Designing a minibinder for a flavin reductase-like protein

The binder covered a surface of strands, loops and short helices on a flavin reductase-like domain-containing protein from an Acholeplasmataceae bacterium. This surface mixed hydrophobic side chains with exposed backbone and charged groups. Nothing here was made or tested; all structures and binding effects were computed.

Target sequence: MKEKDIATFNENFFDLMEKDYGLLTAGTIDNFNAMTISWGAIGTLWRRNTFTVYVRPSRFTYHFLTKQDYFTISYFPKSFHDKLTYLGTKSGRDEDKIKKCNLTPIAVKNNAVTYEEARLTFVCRKLYEADFLPDSIPETVKNRFYLQKDYHRLFIGEIVQVLSSED

Starting binder sequence: SEIEKRLEEMLARRKLAEKWKDDPFGLLAVARMLREELEKILKEAREAGKELTPEQRKKAEEAREAFEDFVDALN

This is the structural model for those sequences.
Amino acid sequence: MKEKDIATFNENFFDLMEKDYGLLTAGTIDNFNAMTISWGAIGTLWRRNTFTVYVRPSRFTYHFLTKQDYFTISYFPKSFHDKLTYLGTKSGRDEDKIKKCNLTPIAVKNNAVTYEEARLTFVCRKLYEADFLPDSIPETVKNRFYLQKDYHRLFIGEIVQVLSSED
Amino acid sequence: SEIEKRLEEMLARRKLAEKWKDDPFGLLAVARMLREELEKILKEAREAGKELTPEQRKKAEEAREAFEDFVDALN
Repeated sequence: MKEKDIATFNENFFDLMEKDYGLLTAGTIDNFNAMTISWGAIGTLWRRNTFTVYVRPSRFTYHFLTKQDYFTISYFPKSFHDKLTYLGTKSGRDEDKIKKCNLTPIAVKNNAVTYEEARLTFVCRKLYEADFLPDSIPETVKNRFYLQKDYHRLFIGEIVQVLSSED
Repeated sequence: SEIEKRLEEMLARRKLAEKWKDDPFGLLAVARMLREELEKILKEAREAGKELTPEQRKKAEEAREAFEDFVDALN
């Protein structure tokens, strides 16, 4: 993977969220945790480029995010997922023959963790975190997503490095 | 019908995802597989246009809701 200038980033972020899905990883190469995400935001805050993620306290990754300074968001090639899809559908009825896709974790800048198989990684340093305030959430949203009152915590990360396997 | 067949495949894939609930990359792969099946269902519904029966329209909406519930649960 090669370091990429964020100013040259030209992918549709809504396609990343809606079609690719990301892997949020927190911790160090010796002790990390990851979860799949489809919600997020990119932008600027305090003159820094940011990636914001939202994580429920019930997620194991939450505890890594609260204790660590760095996290990554990784996206994977379509061809990698197509191969997994084929293996999964070929057996049909035999769940024991479907193998997990093994990722190869690698350490990157500041001992953050990404994966050799990723095509795009945002390496982030945590800038700010806060719980959503329940009184500020629309009632329809609370009824749809927070019946158990497990409100997300937001984590705003400064993007300190962008890694890409393409180009 | 093709819509009912694709819904059955989506539900089978969702059941398989329960065995991978602690595997974030496996869940990512399942999310992509479910999205591909939903896109096929929606494409067939668009091509059928106003010829869809009420039952077929209901099943397409059920497939969309099942996918949205799965993806929401990831977050």

The 75-residue binder laid its third helix across target Tyr21, Leu23 and Phe76, while its C-terminus reached target Ser38 and Trp39. Each candidate was built on the template, meaning the best design so far. Substitutions always refer to the binder.

The first candidate combined D23L, R35K and N75D and, compared with the template, was computed to be strongly negative for binding. No reliable pose emerged. Binder Arg35 had hydrogen-bonded to the backbone of target Glu18, and the terminal Asn75 to target Ser38, Trp39 and His152. Aspartate lacks asparagine's side-chain hydrogen-bond donor, which may have mattered, although no substitution was isolated.

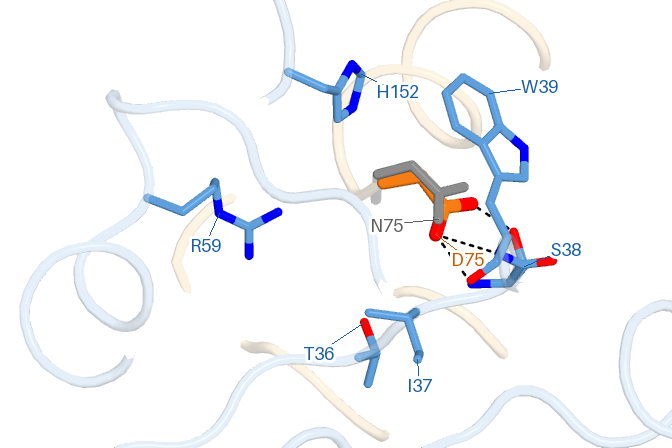
N75D near target Ser38, Trp39 and His152, with the old side chain gray, the new one orange and target residues blue. Dashes in these pictures mark polar contacts in a single prediction; the text counts only contacts that most of the models share.

By the model's reckoning, the R13Q, R32L and E39D candidate bound about as well as the template, which was kept. In the third helix, binder Leu32 gave up arginine's salt bridge to target Asp20 and its hydrogen bonds, but still lay against target Tyr21 and His81. Those polar links therefore seemed dispensable in this combination.

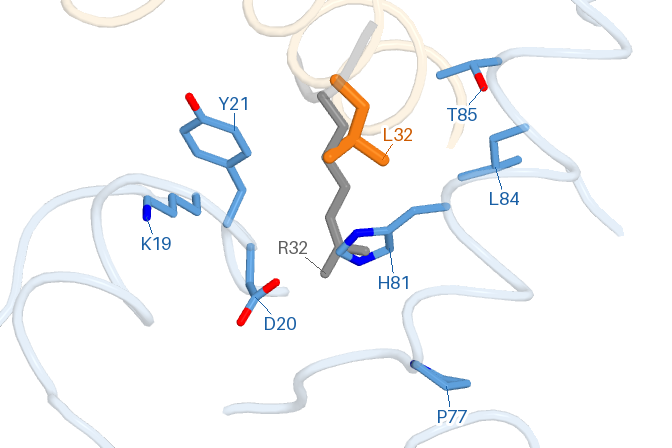
R32L beside target Asp20, Tyr21 and His81.

With A45L, the candidate was predicted to bind tighter, and it became the template. Neither residue at this third-helix position made lasting contact with the target. Binder Asp72 gained packing against target Trp39, but the contacts offered no direct explanation.

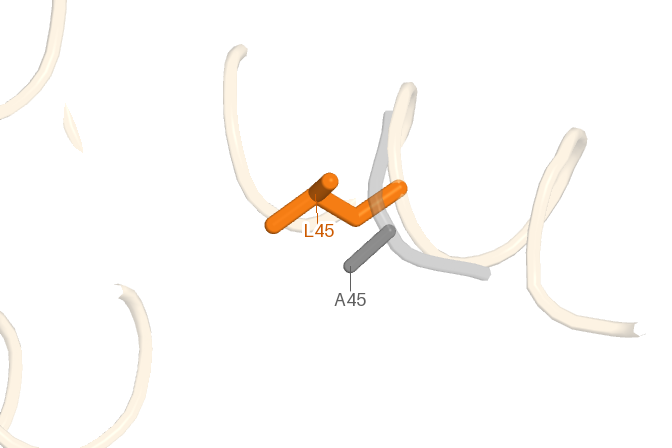
A45L, with no target residue close enough to be drawn.

Relative to the template, F25T, E36K and N75Q seemed in the model to strongly disfavor complex formation. The candidate had no dependable pose. Binder Phe25 had filled a hydrophobic patch including target Phe76, Phe80 and Leu103, which small, polar threonine would probably fill poorly. E36K also reversed a charge that had paired with target Lys78.

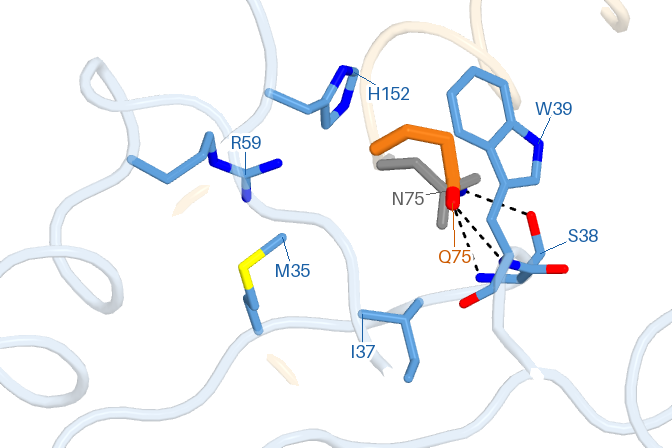
N75Q beside target Ser38, Trp39 and His152.

The model said that L28A greatly weakened the interface. Binder Leu28, in the third helix, had nestled among target Tyr21, Gly22, Leu23, Thr36, Phe76 and His81. With alanine, the binder could not be placed reliably. Because this substitution came alone, it pointed to Leu28 as an anchor whose bulk a methyl group could not replace.

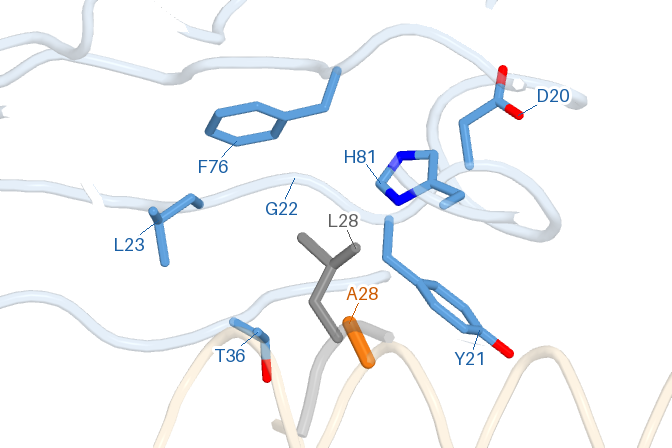
L28A among target Tyr21, Leu23, Thr36, Phe76 and His81.

When R13F, K19L and L74K were introduced, predicted binding fell sharply and the pose became uncertain. Binder Lys19 had rested against target Glu95, and binder Leu74 against target Thr36, with its backbone bonded to target Arg59. A lysine near that arginine might have been repelled, though the other substitutions could also have contributed.

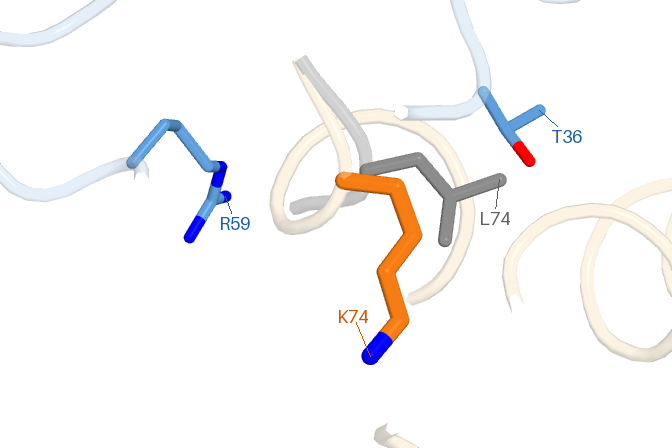
L74K near target Thr36 and Arg59.

The computed effect of P24N, M33R and N75Q was strongly negative for binding, again without a trustworthy pose. Binder Pro24, early in the third helix, had fitted against target Ala34 and Met35 and made a backbone hydrogen bond to target Thr36. Binder Met33 had touched target Thr85. Both nonpolar side chains became polar as the terminal residue lengthened, so the cause remained unresolved.

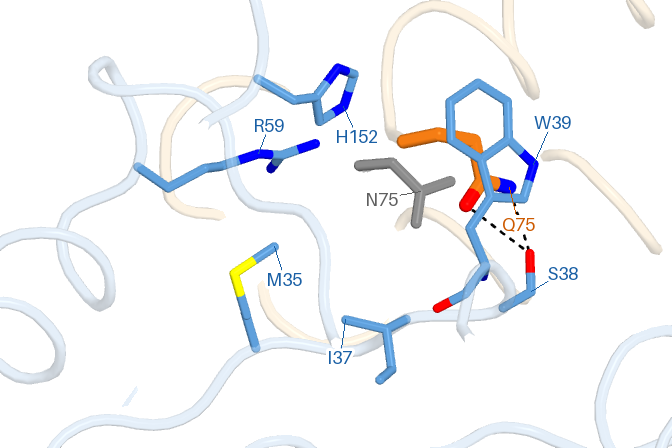
N75Q near target Ile37, Ser38 and Trp39.

The model rated the R13Q, F25M, R32K and M33L candidate a weaker binder than the template. Binder Met25 kept target Phe76, Phe80 and Leu103 but lost target Leu23, His81 and Cys101. Binder Lys32 retained arginine's packing without its hydrogen bonds or salt bridge, while binder Leu33 still touched target Thr85. The thinner interface could have explained the decline.

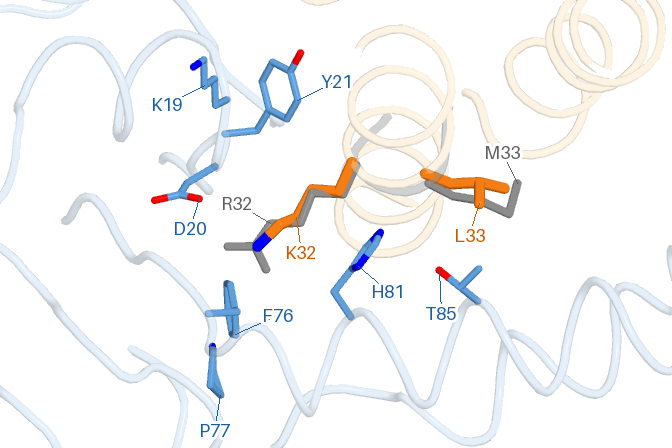
R32K and M33L near target Asp20, Tyr21, His81 and Thr85.

Set against the template, the L16F, R32K, L52P and N75Q candidate was predicted to bind far more weakly. Binder Phe16 gained target Ile98, and binder Gln75 preserved asparagine's hydrogen bonds, so the terminus showed no obvious defect. Binder Lys32 again lacked arginine's polar links. Pro52, in a binder loop away from the target, might have disturbed the fold.

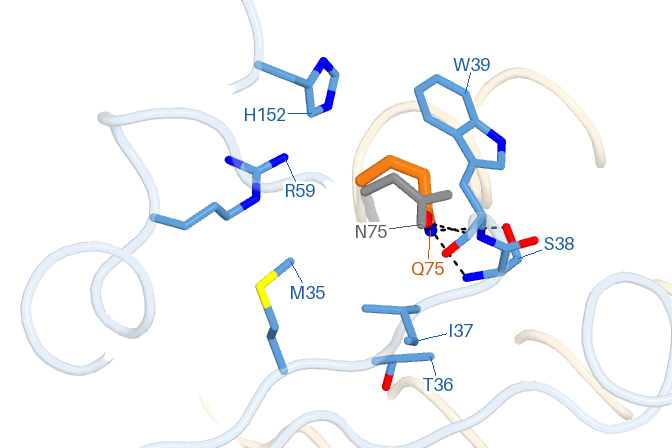
N75Q alongside target Ile37, Ser38, Trp39 and His152.

Together, R13Q, R35E, E39G and F67T appeared in the model to heavily disfavor the complex, leaving no credible pose. Binder Arg35 had lain against target Glu18, Lys19 and Tyr21, and an acid there might have been repelled by Glu18. Glycine could also have loosened the third helix, while binder Phe67 had only grazed target Tyr21.

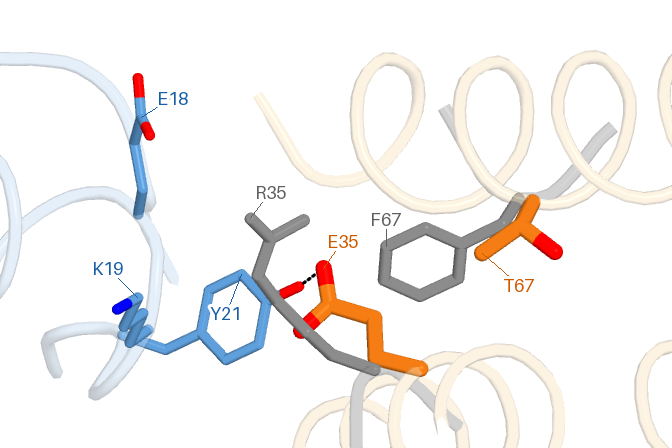
R35E and F67T near target Glu18, Lys19 and Tyr21.

According to the model, R14L, R32K and K59R weakened the interface severely. Binder positions 14 and 59 had no lasting target contact before or after. Binder Lys32 kept the salt bridge to target Asp20, but its backbone hydrogen bonding shifted to target Lys19, and binder Phe25 slipped off target Phe76 and Phe80. Preserving the charge had apparently not been enough to preserve the fit.

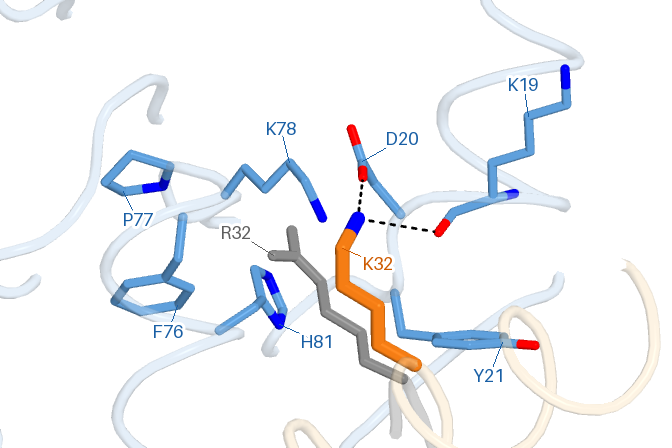
R32K near target Lys19, Asp20, Tyr21 and Phe76.

When L11V, R13Y, A17P and L74M were introduced, predicted binding improved, and this candidate became the template. In the first helix, binder Arg13 had merely brushed the target, whereas Tyr13 packed against target Leu87 and Gly92 and hydrogen-bonded to the Gly92 backbone. Binder Met74 kept target Thr36 and added Tyr21, but lost the bond to target Arg59. Binder Val11 and Pro17 made no lasting contacts. The added packing may have outweighed the losses, which included binder Arg32's salt bridge.

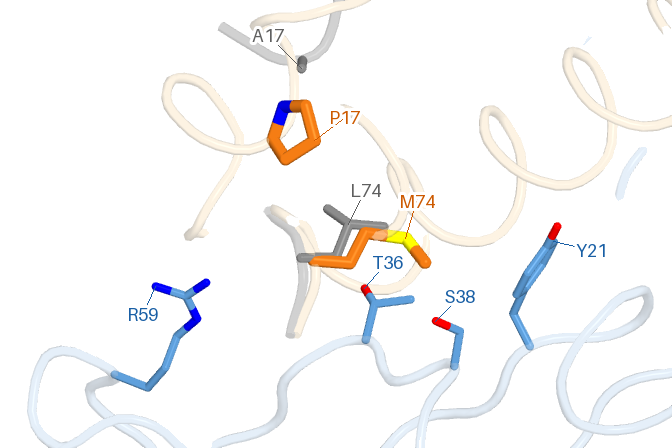
L74M and A17P, shown with target Tyr21, Thr36, Ser38 and Arg59.

Y13F was computed to be essentially flat for binding, and the template stayed. Binder Phe13 still touched target Gly92 but lost the hydrogen bond and the contact with target Leu87. The tyrosine hydroxyl thus seemed to contribute little.

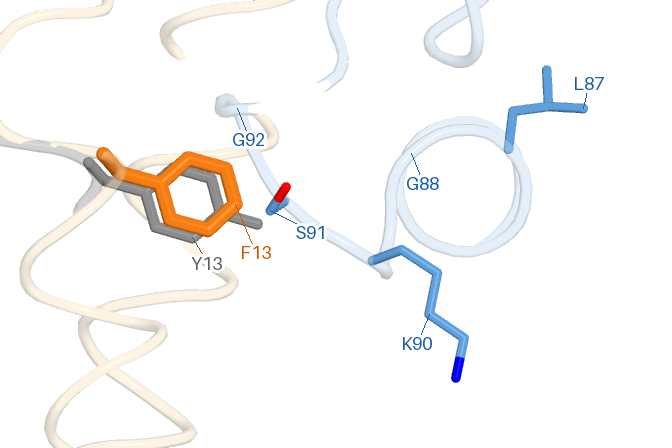
Y13F beside target Leu87 and Gly92.

By the model's estimate, the L27V candidate was a weaker binder than the template. Binder Val27 packed against target Thr36, which leucine had only skimmed, so the contacts did not explain the loss. Valine's branching near the backbone may have suited the third helix less well.

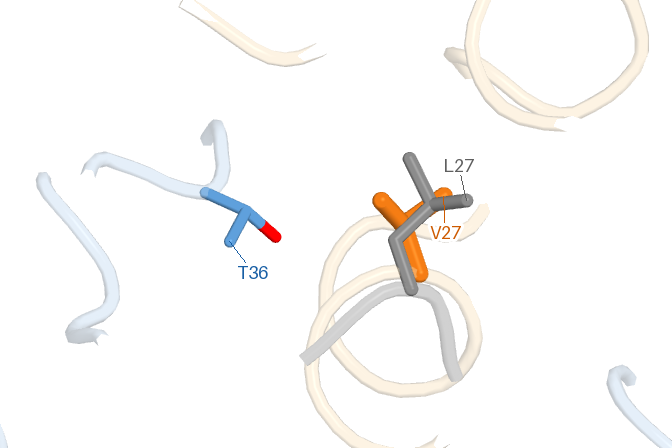
L27V next to target Thr36.

The D23E, F25M and M33E candidate was predicted to bind tighter than the template and replaced it. Binder Glu23 kept aspartate's contact with target Lys100, and binder Met25 held the hydrophobic patch except for target Leu23. Binder Met33 had touched target Leu87, whereas Glu33 spanned target Thr85 to Leu87 and hydrogen-bonded to the backbone of Tyr86 and Leu87. A carboxylate suits exposed backbone amides, making this a plausible source of the gain, though it was never tried alone.

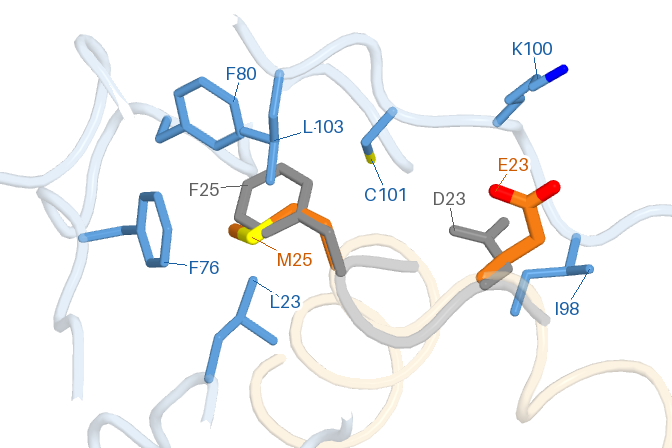
F25M and D23E near target Phe76, Phe80, Lys100 and Leu103.

That candidate was the best overall, with a confidently modelled interface and far better predicted binding than the start. It carried L11V, R13Y, A17P, D23E, F25M, M33E, A45L and L74M.

Final binder sequence: SEIEKRLEEMVAYRKLPEKWKDEPMGLLAVARELREELEKILKELREAGKELTPEQRKKAEEAREAFEDFVDAMN

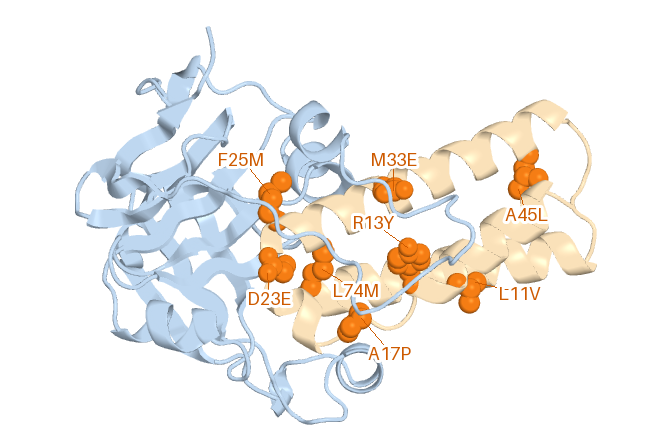
The final complex, with the target pale blue, the binder pale orange and side chains that differ from the start as orange spheres.

For this target, the predictions favored a hydrophobic center: binder Leu28 against target Tyr21 and Leu23, a large nonpolar residue at binder position 25 against target Phe76 and Phe80, and binder Pro24 against target Ala34 and Met35. Around it, the favored designs had binder Glu33 on the target's Tyr86 and Leu87 backbone, an aromatic ring at binder position 13, and binder Met74 by target Tyr21. They retained binder Arg35 by target Glu18 and binder Asn75 at target Ser38 and Trp39, though neither was varied alone. Leucine was preferred at binder position 45, away from the interface.

The predictions argued most clearly against alanine at binder position 28 and valine at 27. Lysine at binder position 32, where arginine or leucine was accommodated, and replacements of binder Pro24, Arg35 or Asn75 also warranted caution, since they appeared only in combinations predicted to bind worse.